The binder covered a largely helical surface of a glycosyltransferase from Limnohabitans sp. 2KL-17, where a hydrophobic pocket edged by acidic residues lay beside the exposed face of the C-terminal helix. All structures and binding effects described here were computed, and none was measured.

Target sequence: MGKYLNWDAIAAELVQPKLALASTITSTKSFLPGHRARLEFTSLLKEAMGDRLEVFGHGFNPVEDKRDALLPYQYHLAIENAVHPHFWTEKLADPLLARCKVFYYGATDVAKYFSNDSVVPIDIAKPQQAIDLILNHMDHVDLNLLEIESSRERVLCEFNLPAFIDRLIDNILEQEV

Starting minibinder, 69 residues: SKRESIRILLLKMVRFHNSRGSNSFFGALGGPEEVERAFKRAARVARAYFKENGDELPDEVKEFLNRFA

Structure prediction before any mutation:
Amino acid sequence: MGKYLNWDAIAAELVQPKLALASTITSTKSFLPGHRARLEFTSLLKEAMGDRLEVFGHGFNPVEDKRDALLPYQYHLAIENAVHPHFWTEKLADPLLARCKVFYYGATDVAKYFSNDSVVPIDIAKPQQAIDLILNHMDHVDLNLLEIESSRERVLCEFNLPAFIDRLIDNILEQEV
Amino acid sequence: SKRESIRILLLKMVRFHNSRGSNSFFGALGGPEEVERAFKRAARVARAYFKENGDELPDEVKEFLNRFA
Repeated sequence: MGKYLNWDAIAAELVQPKLALASTITSTKSFLPGHRARLEFTSLLKEAMGDRLEVFGHGFNPVEDKRDALLPYQYHLAIENAVHPHFWTEKLADPLLARCKVFYYGATDVAKYFSNDSVVPIDIAKPQQAIDLILNHMDHVDLNLLEIESSRERVLCEFNLPAFIDRLIDNILEQEV
Repeated sequence: SKRESIRILLLKMVRFHNSRGSNSFFGALGGPEEVERAFKRAARVARAYFKENGDELPDEVKEFLNRFA
């Protein structure tokens, strides 16, 4: 399955063993406040988790194929650059497609799209509370593999890229002025 | 407002367009014709609210609007 990806190849991927606990993808480039907040939170979480969290990206553990930062991991930390309703990105969709349970900071209405059993909202503006939530969740809450698979199916069938774009446009056009 | 929502939409369209070149799983979920249709629709809707040359938009958003005219 080289570097070529398409809908058919992604949909046909079989379940693989999850041999590692948690990953995140970020960069040391920190020119904007959202980037700095993400770096600061990631550093605090890495300090708390040690080897249980693998940090990928430029300035950390580089990765040529994003799949290597996602497919082996049970959990993924996804932090959007901006917090807006509706406007999640590939930062959320990619780990869901890779069958990760996602700790997520971003779209404030993410529960309208994905079950809380597959996407667990966190607030990095309250970093210790978010860290405590993540650690407690991993220790005490089962992964719920059926809900993870359901969320993956939703991205494939309901929220693929062109369908999601249409949905975003439709939502805006239905707003009152 | 609708105008601000469209500005956020445009920023996301640029991000999604760039993600198709970055080996994103999500960026690969759509055939080239259907993705191009969706980007053109977004640009068409946005042009009711923003002019490419006269509004305060980032350069990469202006490039997106020009490309999907």

The binder's first helix ran past target F87, T89 and I172, and its second lay along target P162 to D170. The loop between them placed binder F25, F26 and L29 in the pocket. Each trial made replacements in the parent sequence, meaning the best binder so far, and was compared with it.

Trial 1 replaced L with H at position 29, and predicted affinity fell sharply. The leucine had nestled among target W7, I10, L97, V155 and L156, its backbone hydrogen-bonded to that of target L161. The variant could not be placed reliably, but a polar ring probably suited this oily pocket poorly.

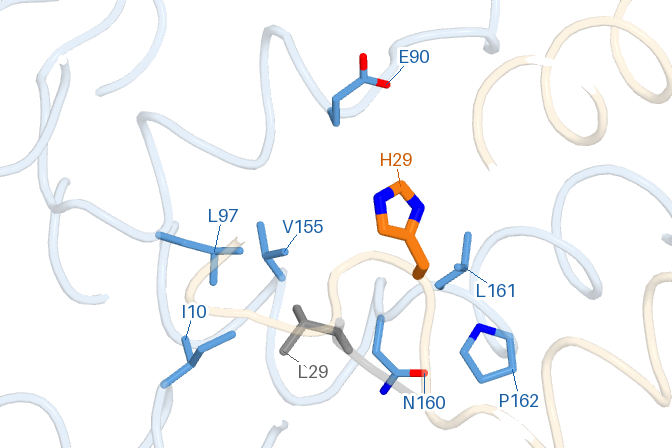
L to H at position 29, overlaid on the parent's pose, with the old side chain gray, the new one orange and target residues including I10, L97 and L161 blue. In every panel, a dashed line is a polar contact in that particular model; the text counts only contacts that most of the models share.

Trial 2, I to R at position 8, ranked far worse. Both side chains lay against target H84 and F87, so the contacts did not explain the loss. A compact hydrophobic group may have matched these rings better than a flexible, charged one.

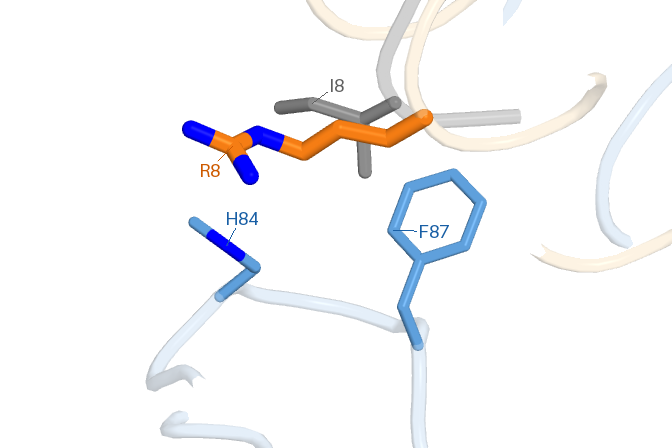
I to R at position 8, beside target H84 and F87.

With R to A at position 20 in trial 3, computed binding went down steeply. The arginine had rested on target L161, whereas alanine made no lasting contact. Binder F16 also lost target T89 and F164, and binder L29 lost its backbone hydrogen bond, suggesting that the effect spread to neighbouring anchors.

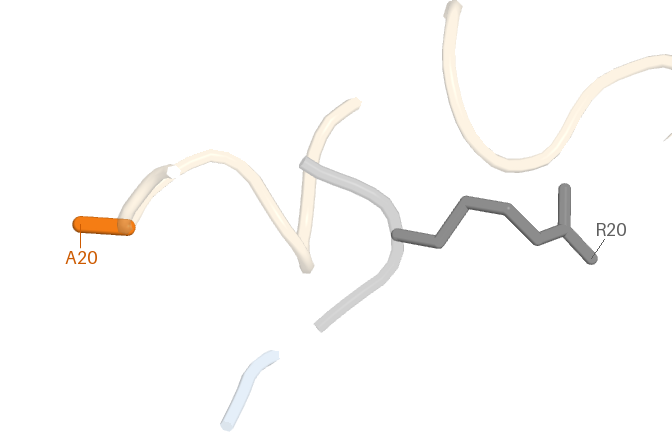
R to A at position 20, with the old binder overlaid on the new pose and no target residue near enough to draw.

In trial 4, R to M at position 41 made the modelled interface deteriorate badly. The arginine had formed salt bridges with target D166 and D170 while leaning on I169. Methionine offered length without charge, a likely reason for the loss, although the variant's pose was uncertain.

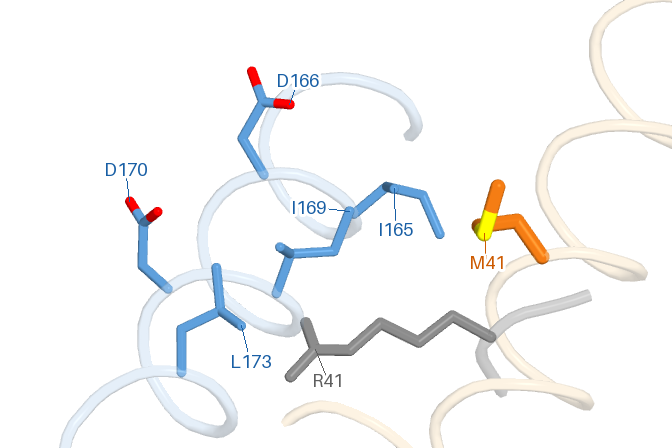
R to M at position 41, near target D166, I169 and D170.

Trial 5 introduced G to L at position 27, and predicted affinity rose. Glycine had only grazed target L161, while leucine settled against both L161 and E90. This added packing apparently outweighed the loss of contact between binder R20 and target L161. The replacement entered the parent sequence.

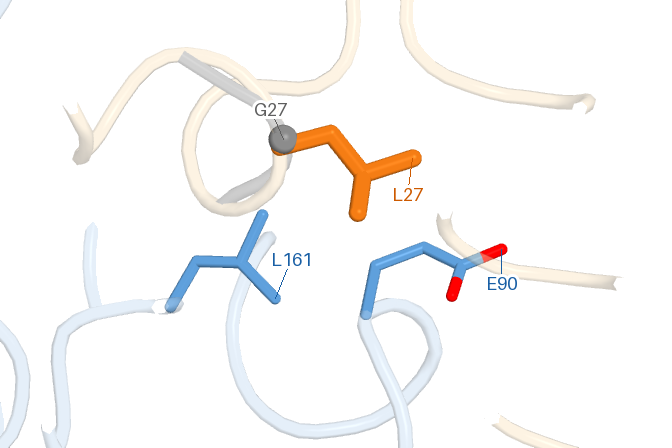
G to L at position 27, with target E90 and L161.

Trial 6 combined K to L at position 2 with F to H at position 26 and ranked worse. Binder L2 kept target I172 and exchanged Q175 for E176. Binder H26 gained a hydrogen bond to the backbone of target F159 but gave up the phenylalanine's contacts with W88, V155, N160 and F164. Lost hydrophobic packing was a plausible cause, though neither replacement was tested alone.

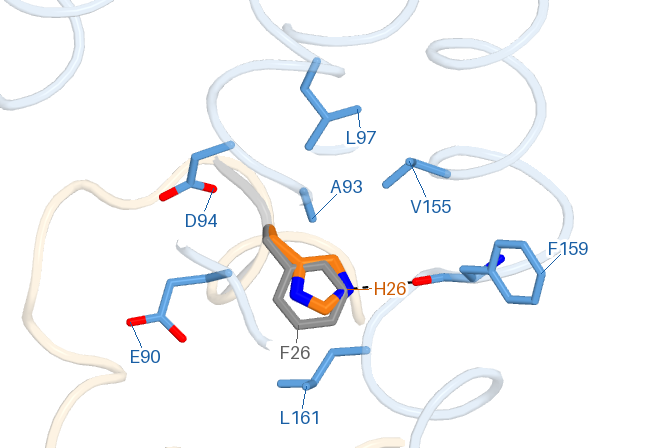
F to H at position 26, among target E90, A93, D94, F159 and L161.

Predicted affinity was lower after trial 7, F to L at position 25. Leucine still touched target R67 and L97 and kept the backbone hydrogen bond to D94, but no longer reached I10, L70 or L71. The smaller side chain seemed to fill this side of the pocket less fully.

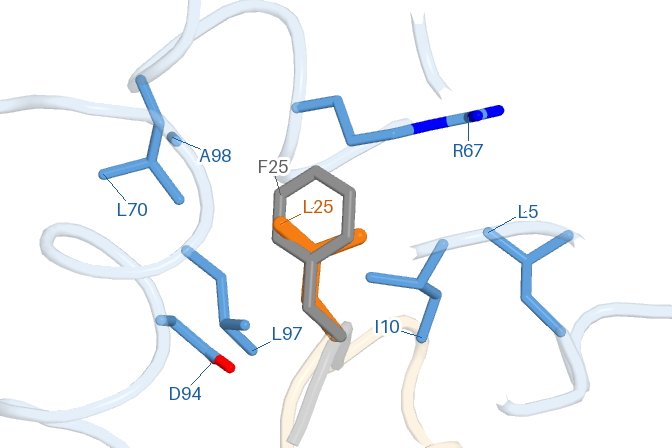
F to L at position 25, with target I10, R67, L70 and L97.

Trial 8, R to H at position 15, left computed binding about level. A salt bridge to target E90 gave way to a hydrogen bond and packing, and the binder no longer held an arginine's positive charge near target K91. These effects may have cancelled out. The parent sequence stayed as it was.

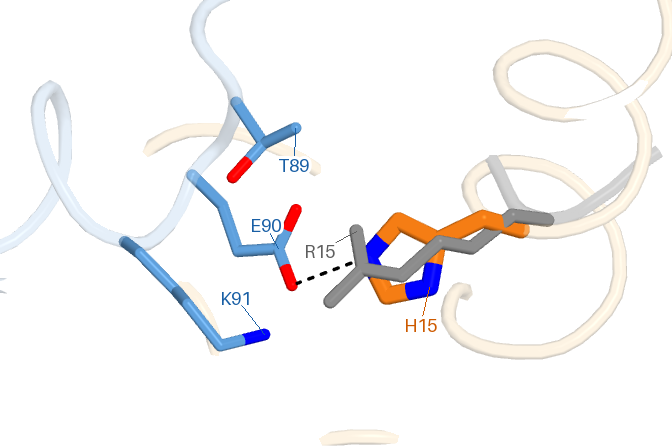
R to H at position 15, beside target T89, E90 and K91.

A to Y at position 38, in trial 9, ranked far worse. The alanine had sat against target P162 and I165, where the helices met. No dependable pose emerged for the variant, and the ring may simply have been too large for the gap.

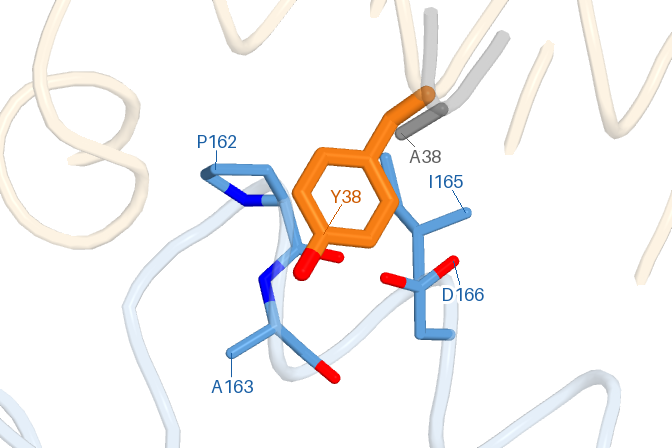
A to Y at position 38, overlaid on the parent's pose near target P162, I165 and D166.

Trial 10 paired L to F at position 29 with E to K at position 34, and predicted affinity was much lower. Binder L29 had occupied the pocket, and binder E34 had touched target P162. Crowding or the charge reversal could have been responsible, but the pose was uncertain and the two effects could not be separated.

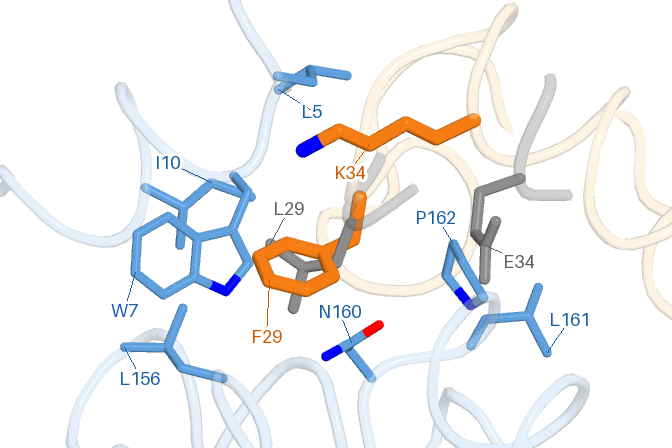
L to F at position 29 and E to K at position 34, with target W7, I10, L156 and P162.

In trial 11, R to A at position 15 and F to L at position 26 sent computed binding far down. Binder A15 touched target F87 but could not form the salt bridge to E90. Binder L26 met only target L97, losing both the ring's broad packing and the backbone hydrogen bond to D94. Either loss could have contributed.

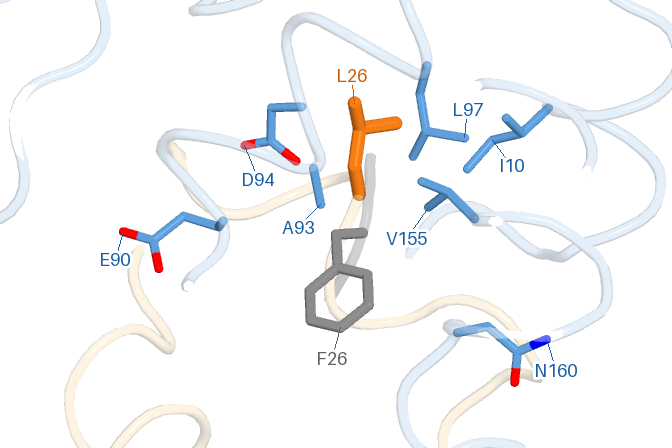
F to L at position 26, among target E90, A93, D94, L97 and V155.

Trial 12 joined I to L at position 6 with R to H at position 15, and the modelled interface improved. Leucine lay on target I172 as isoleucine had, histidine again hydrogen-bonded to target E90, and binder A42 gained contact with target I169. Because the histidine alone had been neutral, the gain seemed to require the leucine, whose different branching perhaps let the helices settle more closely. Both replacements were carried into the parent sequence.

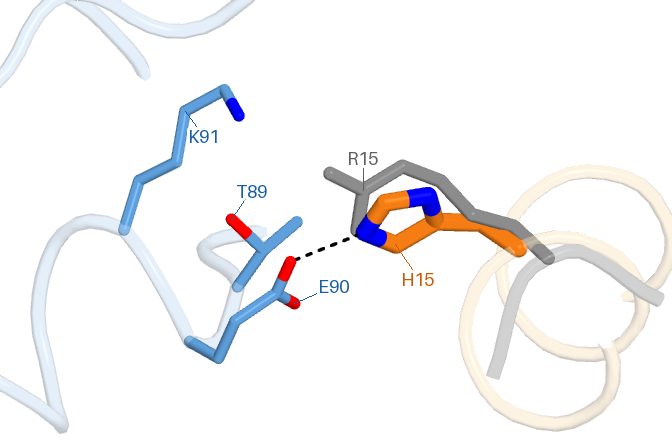
R to H at position 15, near target T89, E90 and K91.

Predicted affinity fell in trial 13, which made F to L at position 25 and R to A at position 37. Binder L25 lacked the ring's contacts with target L70 and L71, and alanine removed a salt bridge to target D166. Binder F16 and F26 also lost touch with target F164.

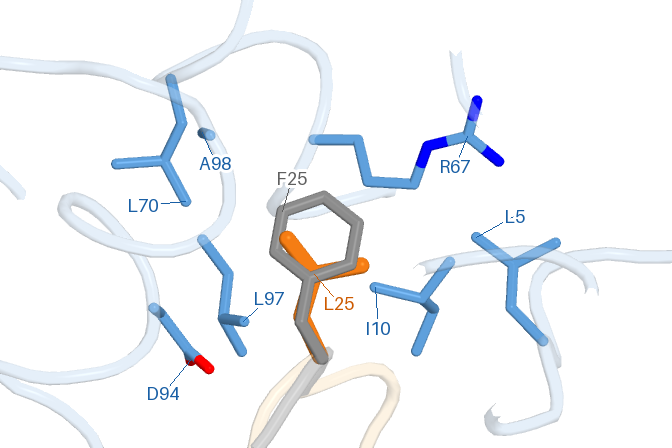
F to L at position 25, among target I10, R67, L70 and L97.

Trial 14 made F to L at position 25 alone and ranked about the same as the parent sequence, which was retained. Unlike in trial 7, the leucine reached target I10, and binder R41 gained a hydrogen bond to the backbone of target D166, possibly explaining the tolerance. The comparison also pointed to the removal of binder R37 as the cost in trial 13.

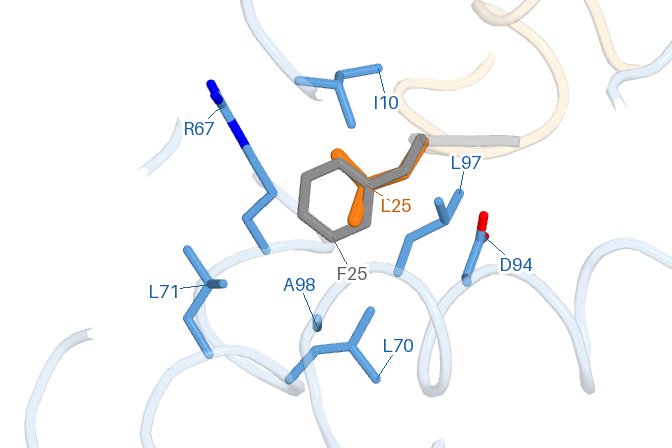
F to L at position 25, with target I10, R67, L71, D94 and L97.

Trial 15 applied A to Y at position 38 to the updated parent sequence, and the modelled interface deteriorated markedly. Tyrosine touched target D166 as well as P162 and I165, but binder R37 lost its salt bridge, and binder L29 lost target L97 and the backbone hydrogen bond to L161. The extra bulk appeared to disturb the fit nearby.

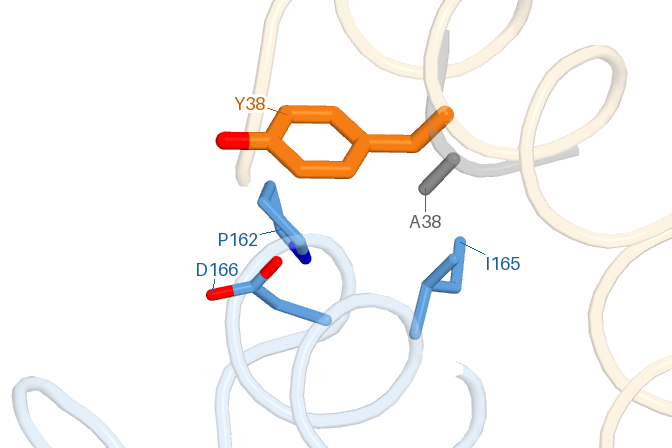
A to Y at position 38, against target P162, I165 and D166.

In trial 16, S to E at position 22 together with A to Y at position 38 gave much lower predicted affinity. Neither residue at position 22 engaged the target consistently. Tyrosine again reached target D166, while binder L27 and V35 parted from target L161. Given its effect alone, the tyrosine was probably enough to explain the result.

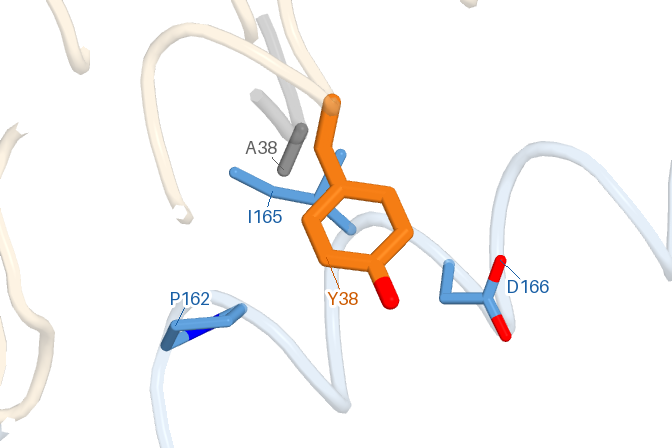
A to Y at position 38, beside target P162, I165 and D166.

Trial 17, S to I at position 24 with E to M at position 34, ranked far worse. Isoleucine traded the serine's hydrogen bond to target D94 for contact with E90, while methionine kept the glutamate's contact with target P162. Binder F25 lost target L70, and binder L27 lost target E90. The missing hydroxyl may have unsettled the loop, but its effect was not isolated.

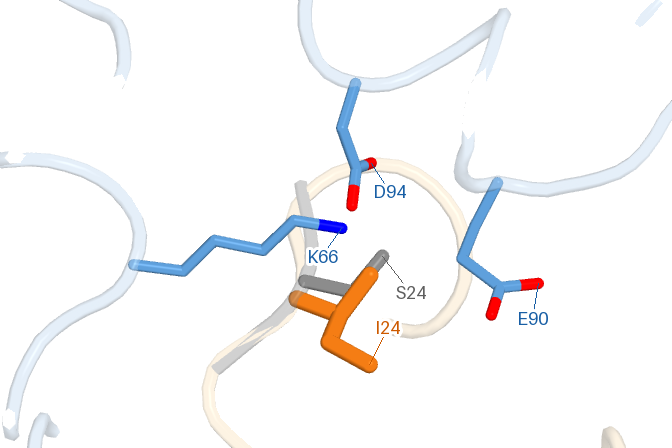
S to I at position 24, near target K66, E90 and D94.

With K to Y at position 2 and L to K at position 29 in trial 18, computed binding went down greatly. Tyrosine stayed by target I172 and Q175 but lost the hydrogen bond to the backbone of L173. Binder K29 retained only target W7 from the leucine's contacts, and the whole binder shifted. The cost of burying a charge was a likely cause, although the tyrosine could have contributed.

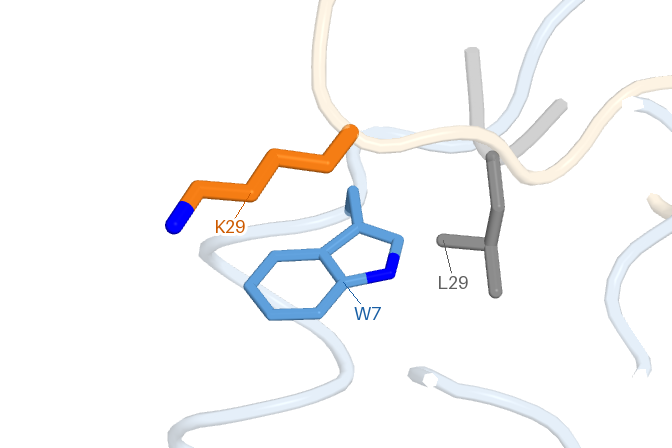
L to K at position 29, beside target W7, with the old binder overlaid on the new pose.

The best design came from trial 12 and ranked far better than the start. It carried I to L at position 6, R to H at position 15 and G to L at position 27.

Final sequence: SKRESLRILLLKMVHFHNSRGSNSFFLALGGPEEVERAFKRAARVARAYFKENGDELPDEVKEFLNRFA

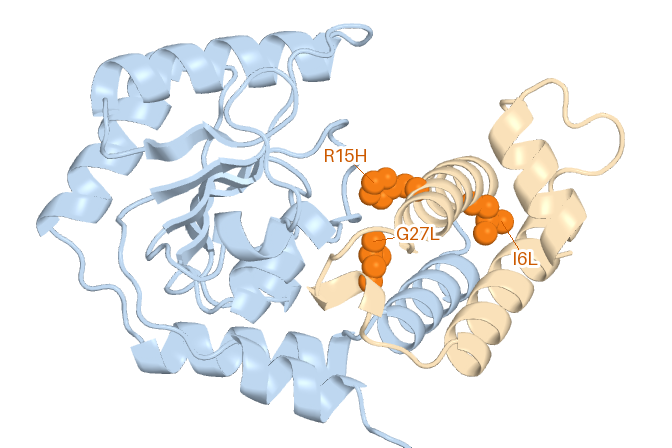
The final complex, with the target pale blue, the binder pale orange and the side chains that differed from the start as orange spheres.

The predictions favored a binder whose loop filled the target's pocket with well-fitted hydrophobic side chains: leucine at 27 and 29, and phenylalanine at 26, although that position was only varied alongside others. Phenylalanine was the safer choice at 25, where tolerance of leucine depended on the parent sequence. On the first helix, they favored isoleucine at 8 and leucine at 6 paired with histidine at 15. The target's acidic residues were best met by binder arginines at 37 and 41, facing D166 and D170, and probably by a small hydrogen-bond donor at 24, facing D94. The predictions argued against polar or charged residues at 29, arginine at 8, trimming R20 to alanine (tried only in the starting design), and a bulky ring in place of the small alanine at 38.